# Refining an antibody against prophage integrase IntA

The starting design was an antibody Fv modelled against the N-terminal region and neighbouring strands of prophage integrase IntA from *Thiothrix winogradskyi*. All structures and binding effects here were computed, not measured.

Target sequence: MSLTDVQVRNVKPKDKDYKLSDGKGLFLLVKMNDSKLWRFNYHFQKKEKSLSVGAYSEVSLKMARQKRDEARRLLDEGKDPSLEKRLKKQLNARGRSQLS

Starting design: VH: QVQLVQSGAEVKKPGSSVKVSCKASGGTIDTHSIGWVRQAPGQGLEWVGSVFSILDLINYARKFQGRVTITADKSSNIAYMELTSLRFEDTAVYYCARGDPVLSREGGGVFAANMDVWGQGTTVTVSS VL: QSALTQPPSASGSPGQSVTISCTGTYNNIGDDSEVSWYQQHAGKVPKLMIFEDSYRPSGVPDRFSGSKSGNTASLTVSGLQAEDEADYYCSSIDTSLNALVFGGGTKLTVL

Predicted complex (target, then binder):
């Protein structure tokens, strides 16, 4: 059973942080300060890991699912999605430095 | 290290009620879903219902609708399952288990998925 | 009747592989609902072995693997050991029943 857009939009902060699962490792972290953060939990080489996917509503439910599915494809290829995100960020920073 | 500790075994007569408690230690239960699962002698696992207390969400298996009440007390960190109008076929071990909250689209209910922490079980025997 | 169908028994010799099937419907496994697997030794509480179709919780040996295709999920136990003798249950959410459902269980015997 997965989340709906209405559920994501309407959930409210409480006196503790809490998580709402969308399935396949994706969940919405609802923080006490009303931040709603998409996270992807996964296992890689016997370690539990978590990937930050982005904040709602800048990252929609559909976009979060797309990013989760991309991360899962990397896992199927034997790659760590967190490392791949870090490498991509480093490559983009190097590209900007080279252009300027 | 979250642990779930359940209340002790109960012997009940048909038509009576039982209330089983499930206390968490080493963590809180209000930010997780608690599922209740029973197992009759020699039988498989059967879902009874679930609660996600931080959002005040509850869901019951239809078989138990009208006879079961599942609650949670955030301040004491205890969940409860009460089953009324007991029958002989309600004789079972009743487990509570912590899982991931999954919201139902219909009725504003909840499930406990991926139950990774289980209580020790509470044997309820219904006999005359 | 369970909404998820498992064989009532399975067996294998030490070191072999055994696969336990769990067949559902378009209202549960076939609706992309995720499958969990639980192991229960006689007289013990259930233990989560597989979640989200194929992931292992910390502490579960990698000789336990899960897969899903269409309406059927499978648990494979490779390198069978005596301690693998137990009952195994699949579980999924069924949207038509609005319920968490379990398979009827499979008794795995290690010969």
């Amino acid at each position: 059973m997965s989340l709906t857009d209405v559920q994501v939009r309407n959930v409210k902060p409480k006196d503790k942080d809490y998580k709402l699962s969308d399935g396949k490792g994706l969940f919405l972290l609802v923080k006490m300060n009303d931040s709603k953060l998409w996270r992807f939990n996964y296992h890689f080489q016997k370690k539990e890991k978590s990937l930050s996917v982005g904040a709602y509503s800048e990252v929609s439910l559909k976009m979060a699912r797309q990013k989760r599915d991309e991360a899962r494809r990397l896992l199927d290829e034997g790659k760590d999605p967190s490392l791949e995100k870090r490498l991509k960020k480093q490559l983009n920073a190097r590209g900007r430095s080279q252009l300027s | 290290q979250v642990q779930l500790v359940q209340s002790g075994a109960e012997v009940k007569k048909p038509g009576s009620s039982v209330k089983v408690s499930c206390k968490a230690s080493g963590g809180t239960i209000d930010t997780h879903s608690i599922g209740w699962v029973r197992q009759a002698p020699g039988q498989g696992l059967e879902w009874v219902g679930s609660v996600f207390s931080i959002l005040d969400l509850i869901n019951y298996a239809r078989k138990f609708q009208g006879r079961v009440t599942i609650t949670a007390d955030k301040s004491s960190n205890i969940a409860y399952m009460e089953l009324t109008s007991l029958r002989f076929e309600d004789t079972a071990v009743y487990y509570c288990a912590r899982g991931d909250p999954v919201l139902s689209r219909e009725g504003g209910g909840v499930f406990a998925a991926n139950m990774d922490v289980w209580g020790q079980g509470t044997t309820v025997t219904v006999s005359s | 009747q369970s909404a998820l169908t498992q064989p009532p028994s399975a067996s294998g010799s030490p070191g072999q592989s055994v696969t336990i099937s769990c067949t559902g419907t378009y209202n549960n496994i076939g609706d992309d609902s995720e499958v969990s697997w639980y192991q229960q030794h006689a007289g013990k509480v259930p233990k989560l072995m597989i979640f989200e179709d194929s992931y292992r919780p910390s502490g579960v040996p990698d000789r336990f693997s899960g897969s899903k295709s269409g309406n059927t999920a499978s648990l494979t136990v490779s390198g069978l050991q005596a301690e693998d003798e137990a009952d195994y249950y699949c579980s999924s959410i069924d949207t038509s029943l609005n319920a968490l459902v379990f398979g009827g269980g499979t008794k795995l015997t290690v010969l």

Numbering runs sequentially along each chain. Heavy-chain CDR-H1 and CDR-H2 lay against target K14, K16, Y18 and L20, while CDR-H3 covered the N-terminus. The light chain reached target M1, G23 to G25, H43 and R72.

## The target's strands and the heavy-chain hydrophobic contacts

Trial 1 combined heavy-chain D100F with light-chain Y55R. The aspartate had no stable contact, and the tyrosine hydrogen-bonded to target R72. Under these changes, predicted binding was better, and both were carried forward.

Heavy-chain F100 rested against target K19, L20, S21 and F27, a patch that plausibly suited a ring better than a charge. Light-chain R55 touched target Y42, hydrogen-bonded to H43 and the N41 backbone, and formed a salt bridge with E48. The backbone of light-chain R56 also bonded to target H43. Either change could explain the gain.

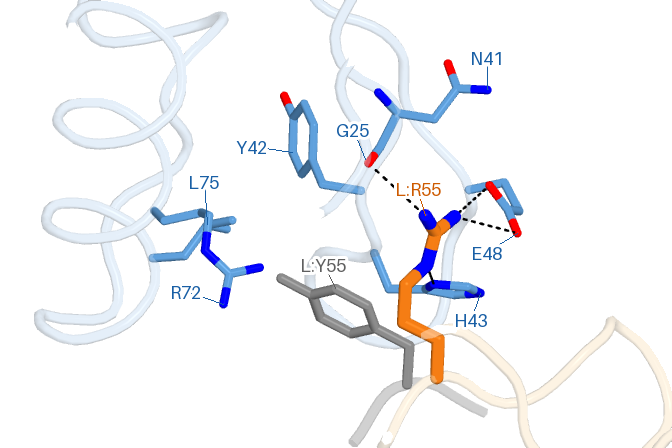
Light-chain Y55R, with the old side chain gray, the new one orange, and target residues including N41, Y42, H43 and E48 blue. In every panel, a dashed line is a polar contact in that particular model; the text goes by what most predictions agree on, which may be fewer bonds.

Trial 2 made heavy-chain T31E, I54V and L103Y. The threonine touched target K16, the isoleucine K14, K16 and Y18, and the leucine L3, Q7 and L20. It seemed that these changes left predicted affinity far lower. The variant could not be placed reliably, so its contacts were unknown, though tyrosine may have crowded the leucine's site.

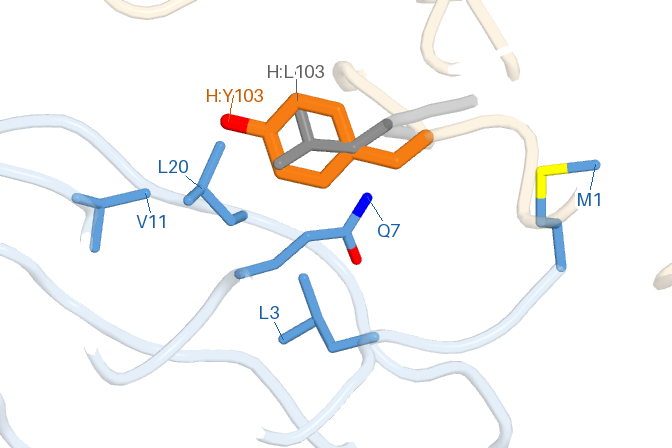
Heavy-chain L103Y, overlaid on the earlier pose, near target L3, Q7 and L20.

Trial 3 made light-chain E52T, R55H and T95V. The glutamate bonded to the target's G25 backbone, the arginine engaged N41 to H43 and E48, and the threonine touched M1. For this set, the computed verdict was neutral, and it was not kept. Light-chain T52 met target K24, and the valine still touched M1, but the histidine only grazed H43 and R72. The arginine's bonds were apparently dispensable here, or their loss was offset.

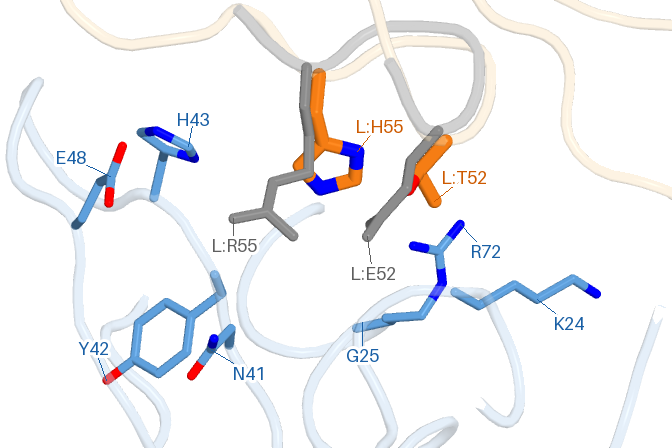
Light-chain R55H and E52T near target K24, G25, H43 and R72.

Trial 4 paired heavy-chain I54L with L103T, altering the residues against target K14, K16 and Y18 and against L3, Q7 and L20, respectively. Applied to the best design so far, the pair was predicted to strongly disfavor binding. No dependable bound structure emerged. Threonine offers less nonpolar surface than leucine, and leucine branches differently from isoleucine, so either might have spoiled the fit.

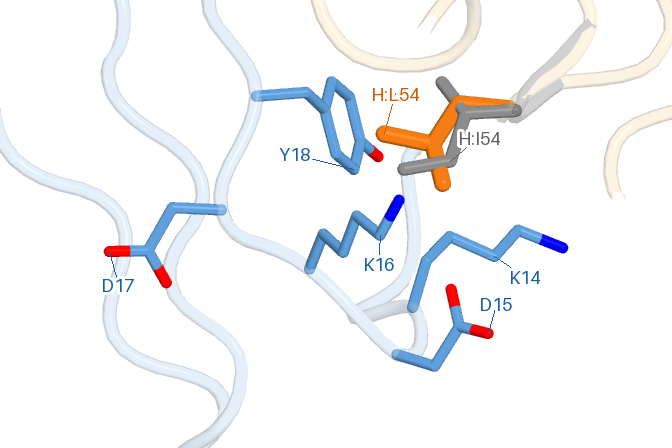
Heavy-chain I54L, overlaid on the earlier pose, near target K14, K16 and Y18.

Trial 5 combined heavy-chain D30E and F100E with light-chain R55F. The aspartate formed a salt bridge with target K16, the phenylalanine covered K19 to S21 and F27, and the arginine held N41 to H43 and E48. With these changes, the antibody appeared to bind less tightly in the model.

Heavy-chain E30 kept the bridge but approached the like charge of target D15, and heavy-chain E100 made no lasting contact. Light-chain F55 only brushed target R72. Backbone bonds from heavy-chain P101 to target S21 and from light-chain R56 to target H43 also disappeared. Any of these effects could have contributed.

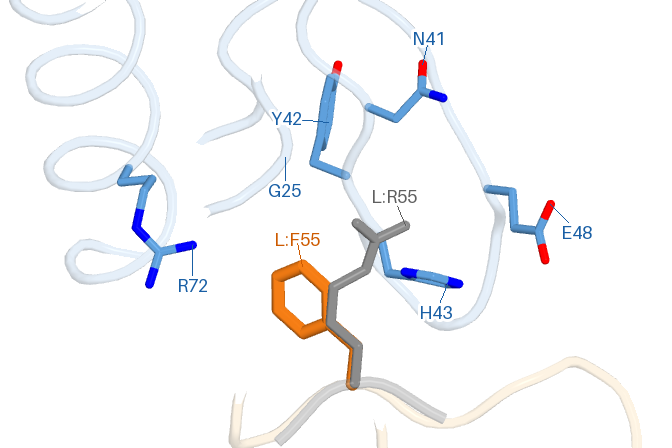
Light-chain R55F near target N41, H43, E48 and R72.

Trial 6 made heavy-chain F100N and L103T with light-chain L100F. Both heavy-chain residues touched target L20 and nearby residues, while the light-chain leucine had no regular partner. Under these changes, predicted binding was far worse. The complex was too uncertain to read, but losing nonpolar cover around target L20 was a plausible cause.

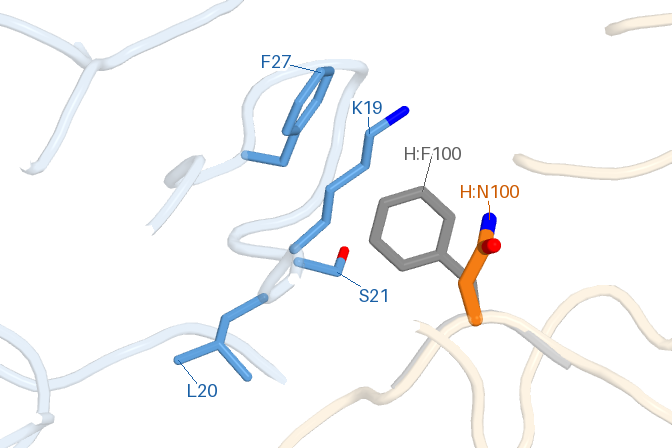
Heavy-chain F100N, overlaid on the earlier pose, near target K19, L20, S21 and F27.

Trial 7 joined heavy-chain L55I to light-chain F51D and E52Q. The leucine touched target K14 and Y18, the phenylalanine by now only grazed E48, and the glutamate bonded to the G25 backbone. These changes seemed to leave predicted affinity about where it was, and were not kept. The isoleucine retained the leucine's partners, the aspartate made no stable contact, and the glutamine lay against target K24 and G25. These positions therefore looked fairly tolerant.

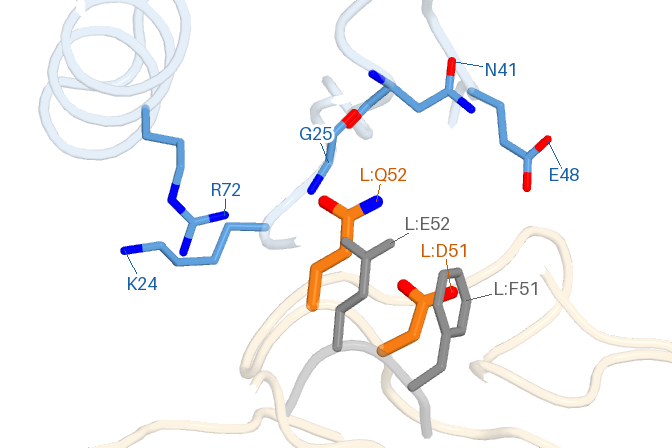
Light-chain E52Q and F51D near target K24, G25 and E48.

## Around target M1 and S21

Trial 8 made heavy-chain S104K and F111M. The serine's backbone bonded to target Q7, and the phenylalanine rested on M1. For this pair, the computed verdict was strongly unfavorable. No trustworthy arrangement was found. Lysine's bulk or the loss of the ring may have disturbed CDR-H3.

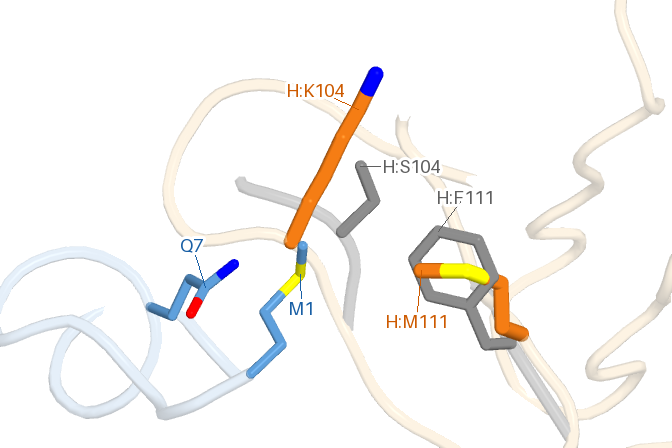
Heavy-chain S104K and F111M, overlaid on the earlier pose, near target M1 and Q7.

Trial 9 combined heavy-chain A113R with light-chain S33T and T95V. The alanine had no stable contact, the serine brushed target M1, and the threonine lay against it. Applied to the best design so far, the set favored binding in the prediction, and all three changes were carried forward.

Heavy-chain R113 hydrogen-bonded to target S21. Light-chain V95 stayed against target M1, light-chain T33 had no regular partner, and light-chain D32 lost its salt bridge with target K24. Arginine's reach may have helped, although it was never tested alone.

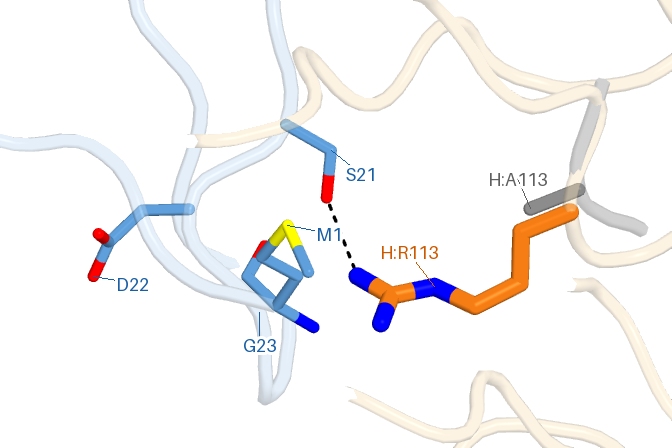
Heavy-chain A113R near target S21, D22 and G23.

Trial 10 made heavy-chain T31V and R105S with light-chain N98S. The threonine touched target K16, the arginine touched M1 and T4 and bonded to S2, and the asparagine grazed M1. With these changes, the antibody was predicted to bind far less tightly. Its placement was unreliable, leaving no contacts to explain the drop.

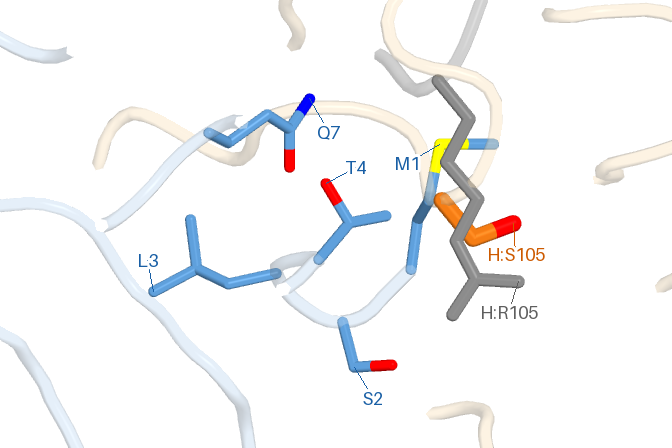
Heavy-chain R105S, overlaid on the earlier pose, near target M1, S2 and T4.

Trial 11 made heavy-chain D30W, L103E and R113D. The aspartate paired with target K16, the leucine sat among L3, Q7 and L20, and the arginine bonded to S21. Under these changes, computed binding was far worse, with no credible bound structure. Burying a charge beside the target's leucines would probably be costly, though both other changes also replaced bonding side chains.

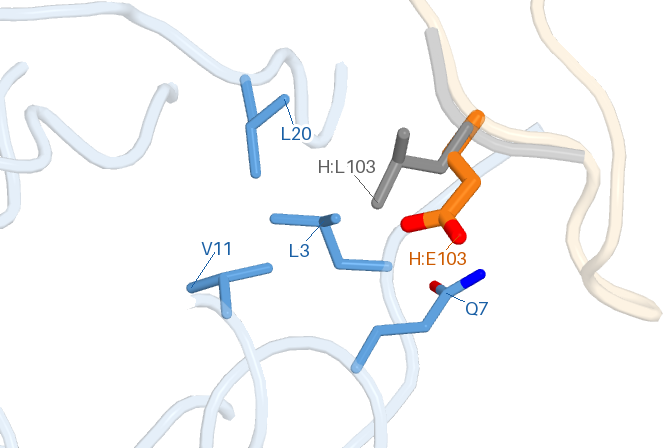
Heavy-chain L103E, overlaid on the earlier pose, near target L3, Q7 and L20.

## CDR-L2 and the flanks of the interface

Trial 12 paired light-chain P57R with N98D. The proline had no lasting contact, and the asparagine skimmed target M1. The pair seemed to leave predicted affinity essentially unchanged and was not kept. The arginine found no partner and the aspartate still only skimmed target M1, so both charges were probably too peripheral to matter.

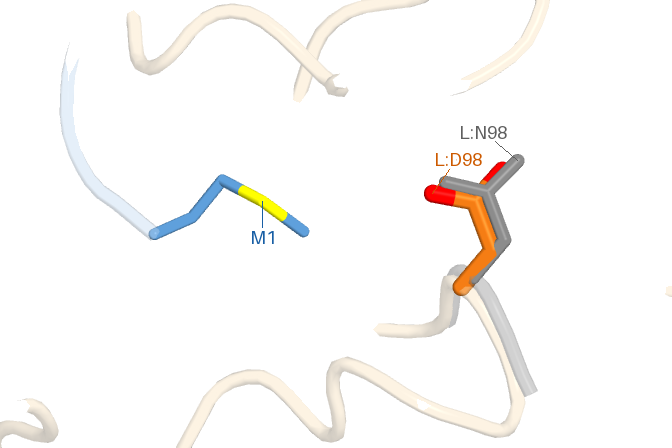
Light-chain N98D near target M1.

Trial 13 combined heavy-chain I54A with light-chain R55F. The isoleucine lay against target K14, K16 and Y18, and the arginine engaged N41 to H43. For these changes, the predicted verdict was strongly unfavorable, and the complex could not be modelled with confidence. Because the light-chain change had accompanied a smaller loss in trial 5, suspicion fell on shortening heavy-chain I54, although the other changes differed.

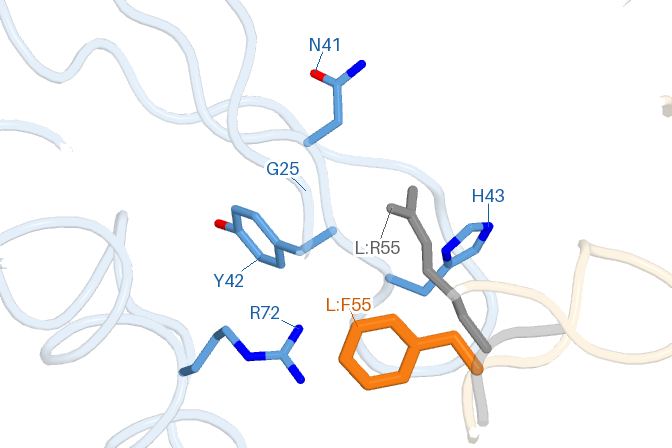
Light-chain R55F near target N41, Y42 and H43.

## CDR-H1 and the CDR-H3 backbone

Trial 14 made heavy-chain S33A, P101A and E106D. Only the proline had a stable contact, a backbone-to-backbone hydrogen bond with target S21. Applied to the best design so far, the set was predicted to favor binding, and it was carried forward.

Heavy-chain A101 kept that bond, while A33 and D106 still had no regular partners. Heavy-chain F100 regained a contact with target L20 that had lapsed in trial 9, but heavy-chain R105 lost target M1 and S2, and heavy-chain D30 neared target D15. The contacts did not clearly explain the gain, which may have reflected a shift in the loop.

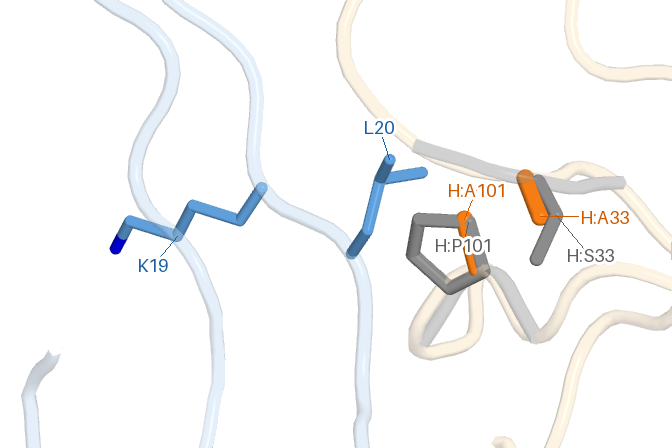
Heavy-chain P101A and S33A near target K19 and L20.

Trial 15 made heavy-chain T31R, A101F and V102P. The threonine touched target K16, the alanine bonded to the S21 backbone, and the valine touched M1. With these changes, the antibody appeared in the model to bind far less tightly. No reliable placement emerged. A bulky ring followed by a rigid proline might have distorted the backbone pairing, and the arginine might have repelled target K16.

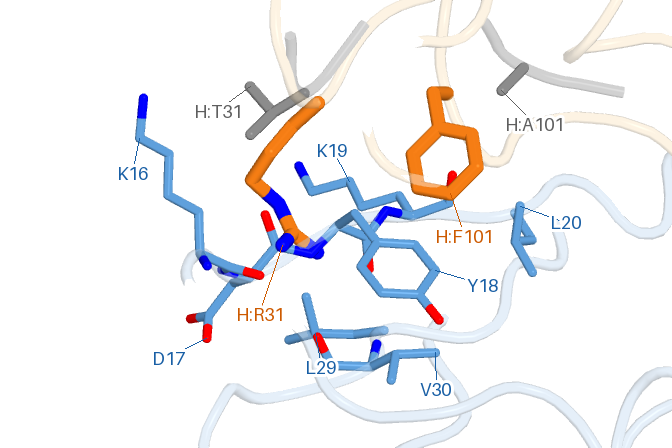
Heavy-chain A101F and T31R, overlaid on the earlier pose, near target K16, Y18, K19 and L20.

## The whole interface

The best design overall came from trial 14, with a confidently modelled interface and predicted binding far better than at the start. It carried heavy-chain S33A, D100F, P101A, E106D and A113R, and light-chain S33T, Y55R and T95V.

Final design: VH: QVQLVQSGAEVKKPGSSVKVSCKASGGTIDTHAIGWVRQAPGQGLEWVGSVFSILDLINYARKFQGRVTITADKSSNIAYMELTSLRFEDTAVYYCARGFAVLSRDGGGVFARNMDVWGQGTTVTVSS VL: QSALTQPPSASGSPGQSVTISCTGTYNNIGDDTEVSWYQQHAGKVPKLMIFEDSRRPSGVPDRFSGSKSGNTASLTVSGLQAEDEADYYCSSIDVSLNALVFGGGTKLTVL

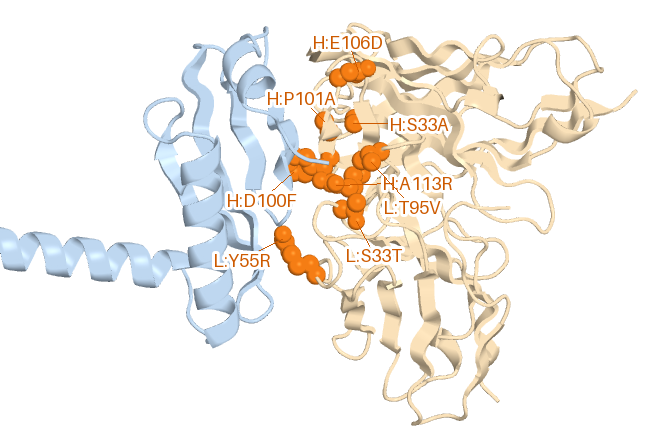
The final complex, with the target pale blue, the antibody pale orange, and side chains that differ from the start as orange spheres.

The predictions favored nonpolar cover over target Y18, L20, F27 and L3, supplied by heavy-chain F52, I54, L55, F100 and L103. Target M1 was surrounded by hydrophobic heavy-chain V102 and F111 and light-chain I93 and V95. The favored design also paired the backbone of a small residue at heavy-chain 101 with target S21, and used long hydrogen-bond donors: heavy-chain R113 for target S21, and the apparently more replaceable light-chain R55 for target N41 and H43.

The predictions argued against polar or acidic residues at heavy-chain 100 and against replacing heavy-chain T31, I54 or L103, since every variant that altered one of those three fared far worse. Added charges at light-chain 57 and 98 brought no predicted benefit. Because the changes always came in groups, these preferences for individual positions remained inferences.